Mutating a nanobody against an Oleiphilus tetratricopeptide repeat protein

The target is a tetratricopeptide repeat protein from an unclassified Oleiphilus, possibly a single domain of it: LESDPSFSLKTFEELHTKYPGTIAISIFLAEAEYSAGKKQDAFERLKQLLEFNPNNYPSALLLAELYDLEKRYAEAENILIKLTRAQEDNPLVWYMLSEIHGQAGNIVGLRQARAQFFILTGRYDQAIEQLQLGIKIAKPNSRLASIMKGQLDRAYDLKENPPF

The starting nanobody, numbered sequentially rather than by an antibody scheme, is: QVQLVESGGGLVQPRGSLRLSCAASGFTFSDYYMSWYRQAPGKEREMVSTITLRGLPKNYSDSVKGRFTISRDNAKNTVYLHMNSLKPEDTAVYYCNAQSFRIDPWGQGTQVTVSS

Co-folded model of the target and the binder:
Amino acid sequence: LESDPSFSLKTFEELHTKYPGTIAISIFLAEAEYSAGKKQDAFERLKQLLEFNPNNYPSALLLAELYDLEKRYAEAENILIKLTRAQEDNPLVWYMLSEIHGQAGNIVGLRQARAQFFILTGRYDQAIEQLQLGIKIAKPNSRLASIMKGQLDRAYDLKENPPF
Amino acid sequence: QVQLVESGGGLVQPRGSLRLSCAASGFTFSDYYMSWYRQAPGKEREMVSTITLRGLPKNYSDSVKGRFTISRDNAKNTVYLHMNSLKPEDTAVYYCNAQSFRIDPWGQGTQVTVSS
């Protein structure tokens, strides 16, 4: 029933004025700005949020989603690749990177990221399948091929010795 | 056990409205982009709409733009399809599934029939 973007925008603008230091409100405001057609404002808000809060992964995830919606896949990939370094054990980040790689046509990257998502969520057979396919198409001796070979060794080990 | 259960279909007159629901269980629903699909008699299953993790609509097929709205409630592990201005060509079995990591098995779907 709450489908009027201008009403949501006004509400979050008022909340932001009252609570300007609350990151969650700023994120909701950026989402409302985007939905109301104020796309430039939304992107600037999120970029500024990340400048002052570089480890706030909810801001980074929303910015990556907005880049995805605008078909700016390289920008989305850049944000998510950086986030995998800060949040390397967060399956959500790897899931998003896999999705964005797929949209960007980066099939090797897709398989590498998808495998990591499967490793982190305990789906070791699926991870192994993705890694075998990714290694087959990756450039031999490339950085990504080396990373995926390491992931493959880890996936086999975890399959035989699951953590609990 | 992984399960997708679609509901909310039925017989409706042209220009009518329906709300479809898909309840998910057995996996971490909030980690997936979710899509609605439909399959009309004699045709292949086609994607209707996709929704991102935060609940932003990503895609609508051209045939449903402006008439259908996808939404999700991660707390309830449910994705919705609000269908307005229904046309006979919307008649199909509607299914939900993840966009990229297809969940097996598919649900039984929910039949939508738009009559004249």

All structures and binding effects here are computed, and would need experiments to confirm them.

The first candidate combines L53→I and P57→Y in CDR2, and ranks lower than the starting design, our template. L53 makes a backbone hydrogen bond to target E65 and lies against target L92, Y95 and M96, while P57 only grazes target L69. The mutant cannot be placed reliably, so we cannot say whether the branched isoleucine or the bulky tyrosine is responsible.

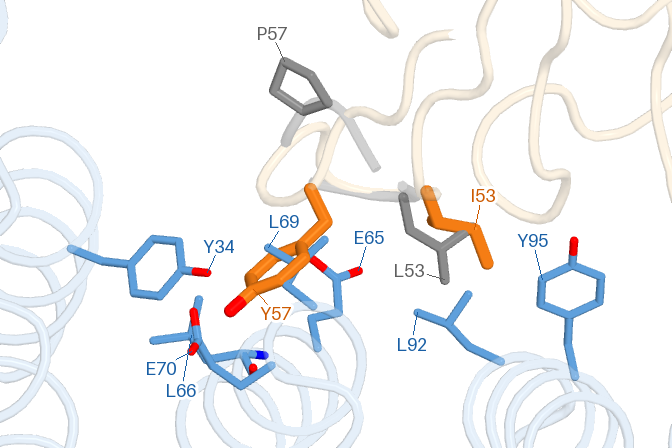
L53→I and P57→Y overlaid on the template pose near target E65, L69, L92 and Y95, with old side chains gray, new ones orange and target residues blue. Each close-up shows one of several predicted models, with close polar atoms joined by dashes; a bond that most other predictions lack is treated as absent in the text.

With R54→N, also in CDR2, predicted binding is weaker. The arginine forms a salt bridge with target E31 and rests against target L62 and E65. The mutant's position is uncertain, but a short, neutral asparagine probably lacks the reach and charge this acidic patch favors.

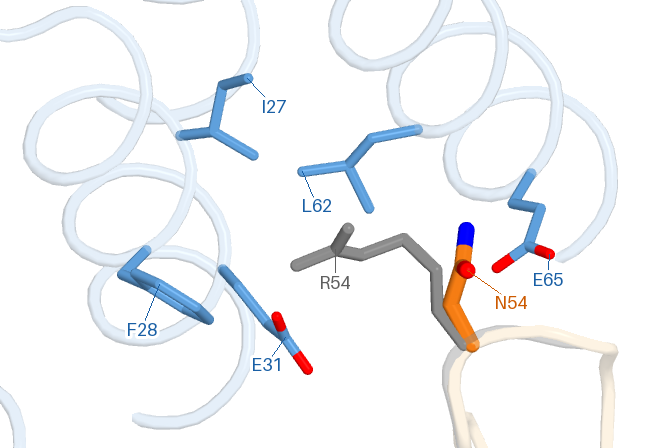
R54→N overlaid on the template pose beside target E31, L62 and E65.

In CDR1, D31→R comes out behind in the prediction. The aspartate touches target L92, and the arginine version finds no dependable binding mode. Exchanging one charge for another plausibly offers little to a hydrophobic neighbor.

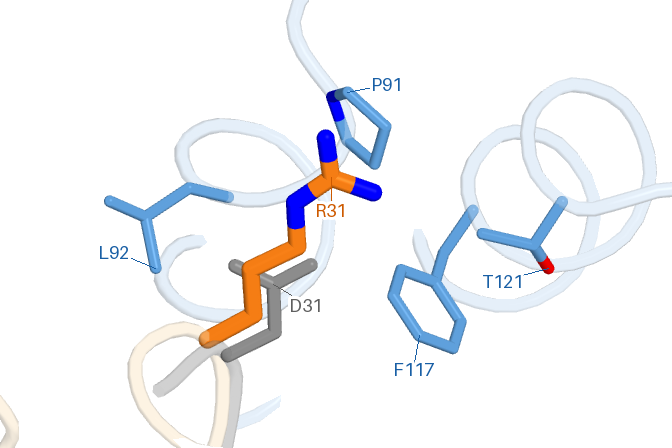
D31→R with target P91, L92, F117 and T121.

S100→E, in CDR3, ranks about level with the template, which stays. The serine hydrogen-bonds to target E99. Glutamate gains a salt bridge with target R114 but puts its negative charge close to E99, and the attraction and repulsion may roughly cancel.

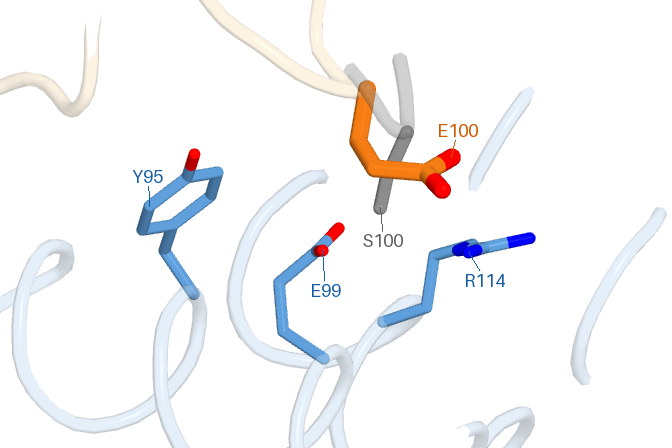
S100→E among target Y95, E99 and R114.

For Y33→L in CDR1, computed binding goes down. The tyrosine hydrogen-bonds to target D68 and meets target Y95 through both close packing and a backbone hydrogen bond. No trustworthy complex emerges for the mutant, though leucine clearly has no hydroxyl to offer D68.

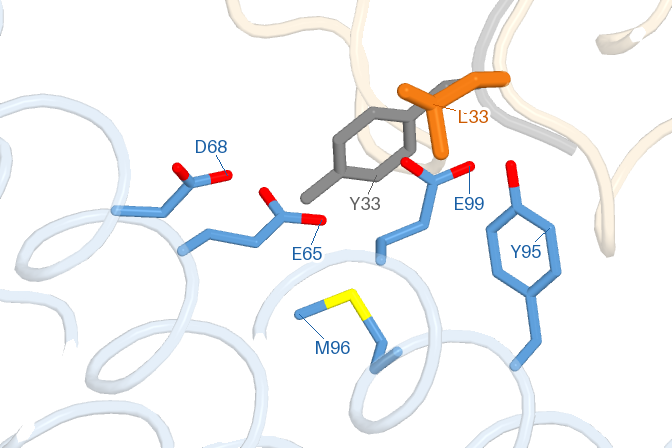
Y33→L overlaid on the template pose near target D68, Y95 and E99.

Pairing Y33→R with F101→I ranks worse. Besides the tyrosine, this replaces a CDR3 phenylalanine nestled among target Y95, R114, F117 and F118. Losing both rings may remove much of the flat packing surface, but the model settles on no clear arrangement and the two effects cannot be separated.

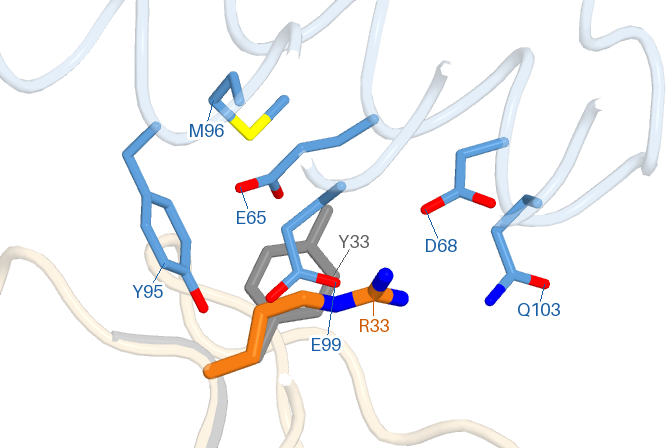
Y33→R overlaid on the template pose near target E65, D68, Y95 and E99.

With D31→Y, computed binding goes up, and this candidate becomes the template. Where aspartate touched only target L92, tyrosine also covers target P91, F117 and T121. The binder's Y32 now leans on target Y95 and F117, while its L53 loses target M96. This largely nonpolar patch seems to suit a ring better than either charged residue.

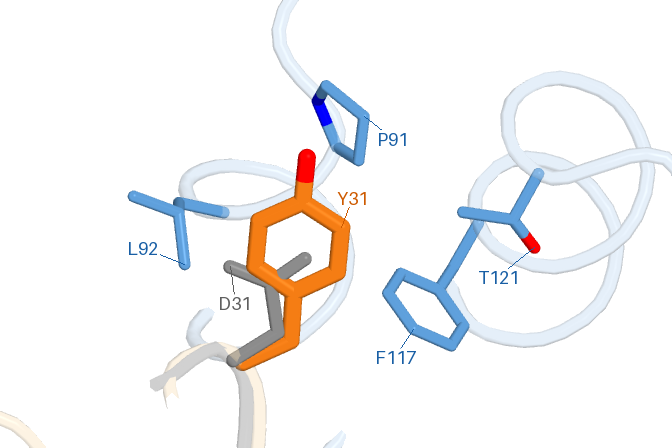
D31→Y with target P91, L92, F117 and T121.

Y31→W together with Y33→L comes out behind the new template in the prediction. Tryptophan keeps target P91, L92 and T121 but loses F117, as does the binder's Y32. Leucine preserves the contacts with target Y95 but gives up the hydrogen bond to D68. Since Y33→L already cost something alone, the tryptophan need not be at fault.

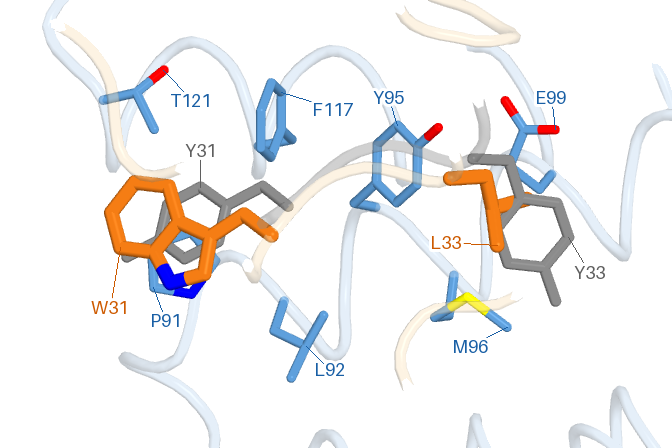
Y31→W and Y33→L with target P91, L92, Y95 and F117.

Predicted binding is much weaker with S100→K. Lysine might seem a natural partner for target E99, which the serine hydrogen-bonds, yet the mutant has no well-defined placement. Target R114 is also nearby and may repel it, which would fit glutamate being tolerated here.

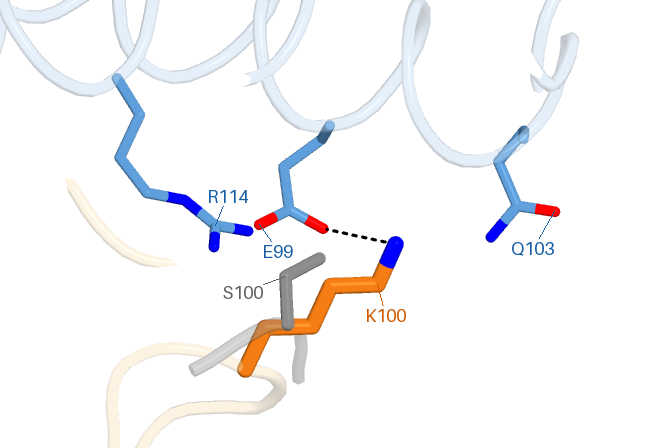
S100→K among target E99, Q103 and R114.

L56→D, in CDR2, ranks far lower. In the template the leucine sits against target E31 and L69. The mutant's geometry is unresolved, but aspartate would remove hydrophobic cover from L69 and bring a negative charge toward E31, both likely penalties.

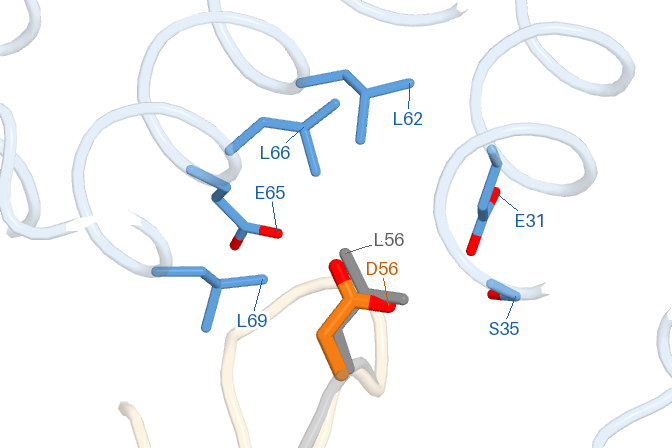
L56→D overlaid on the template pose near target E31, E65 and L69.

With L53→P, computed binding goes up sharply, and the mutation is carried forward. The leucine had a backbone hydrogen bond to target E65 and touched target L92 and Y95, whereas proline just brushes E65. Elsewhere, the binder's Y33 picks up target E99 and its Y31 loses target T121. These contacts do not explain the gain. Proline restricts the backbone, so it may hold CDR2 in a favorable shape.

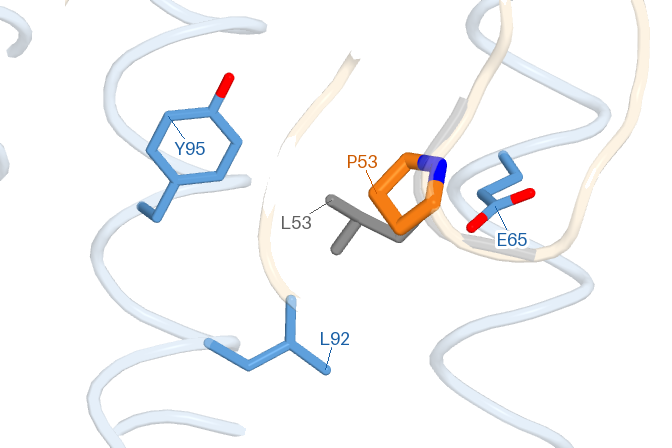
L53→P with target E65, L92 and Y95.

The pair Y32→S and R102→S ranks higher and joins the template. Y32 lay against target Y95 and F117, and the serine hydrogen-bonds to Y95 instead. In CDR3, R102 had no consistent partner, whereas S102 hydrogen-bonds to target Q130. The nanobody also shifts: its T28 and Y31 take over the packing against target Y95 from Y33, and Y31 trades target P91 for L61. The smaller side chains may allow this reseating, but neither can be credited alone.

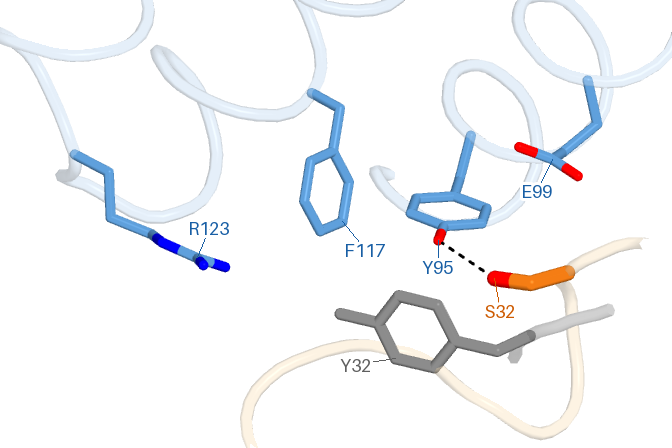
Y32→S with target Y95, E99, F117 and R123.

Combining P53→L and R54→H sends computed binding down steeply. Proline's contact with target E65 gives way to a leucine contact with target M96. Histidine still reaches target L62 and hydrogen-bonds to E65, but arginine's salt bridge to E31 is gone. The nanobody moves again, and its T28 and Y31 leave target Y95. Both mutations may contribute, since one undoes the helpful proline and the other removes a charge pair.

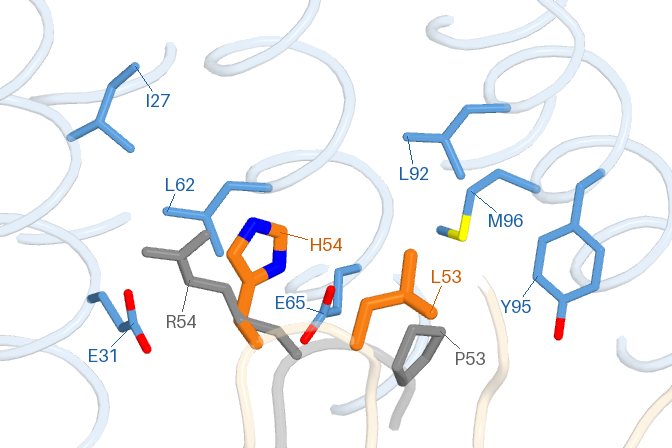
P53→L and R54→H with target E31, L62, E65 and M96.

R54→K with S102→V ranks much worse. Lysine retains arginine's contacts, including the salt bridge to target E31, and adds target F28. Valine cannot make serine's hydrogen bond to target Q130 and finds no lasting partner. The binder's Y33 also loses packing with target D68, and its F101 with target E99. The missing hydrogen bond is a suspect, but lysine may also be a poorer substitute than its contacts suggest.

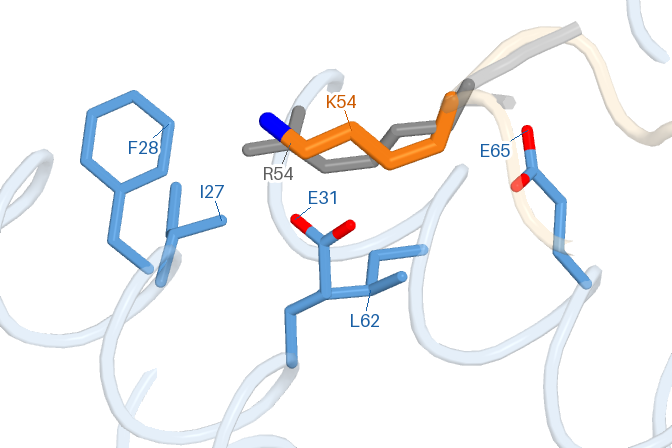
R54→K beside target F28, E31, L62 and E65.

P53→I with K58→Q comes out far behind in the prediction. It replaces the proline against target E65 and a CDR2 lysine that forms a salt bridge with target D68, hydrogen-bonds to Q103 and lies along L69. Glutamine cannot supply the charge, and isoleucine lacks proline's backbone constraint, but with no credible model of the complex these remain guesses.

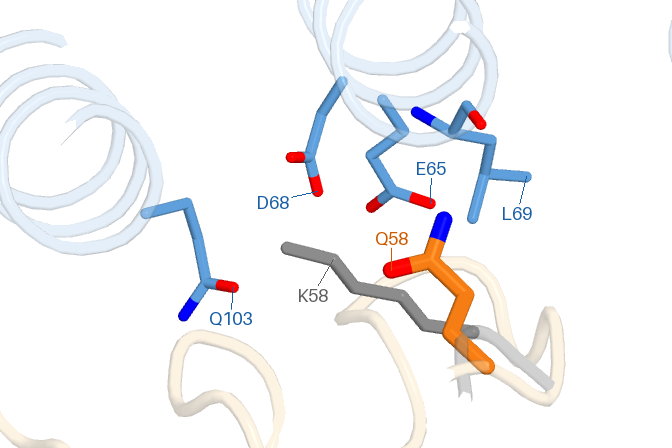
K58→Q overlaid on the template pose near target D68, L69 and Q103.

The best design overall carries D31→Y, Y32→S, L53→P and R102→S. It ranks far higher than the start, and its interface is predicted with confidence: QVQLVESGGGLVQPRGSLRLSCAASGFTFSYSYMSWYRQAPGKEREMVSTITPRGLPKNYSDSVKGRFTISRDNAKNTVYLHMNSLKPEDTAVYYCNAQSFSIDPWGQGTQVTVSS

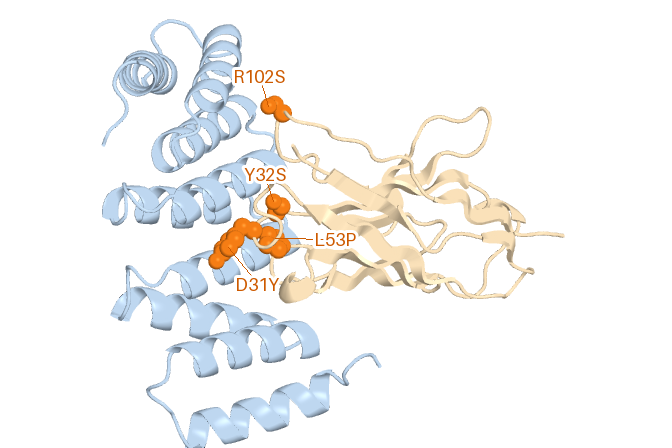
The final complex, with the target pale blue, the nanobody pale orange and side chains that differ from the start as orange spheres.

On this largely helical surface, the predictions favor aromatic side chains over the nonpolar patches. Binder Y31 covers target L61, L92, Y95 and M96, while binder Y33 combines a ring against target E99, I100 and Q103 with a hydrogen bond to D68. Binder F101 rests on target Y95, S98, E99 and R114, although it was never mutated alone.

In CDR2 they favor proline at 53, a hydrophobic residue at 56 against target L69, and long positive side chains facing the acids: arginine at 54 for target E31 and, less directly tested, lysine at 58 for target D68. Binder T52, never varied, adds a hydrogen bond to target E65. Small hydrogen-bonding residues suit binder positions 32, 100 and 102, facing target Y95, E99 and Q130 respectively, though the serines at 32 and 102 were introduced only as a pair.

The predictions argue against charge at binder position 31, leucine at 33, a short neutral residue at 54, an acid at 56 and lysine at 100. They also caution against judging by contacts alone, since the proline at 53 touches less of the target than the leucine it replaces and still gives a large predicted gain.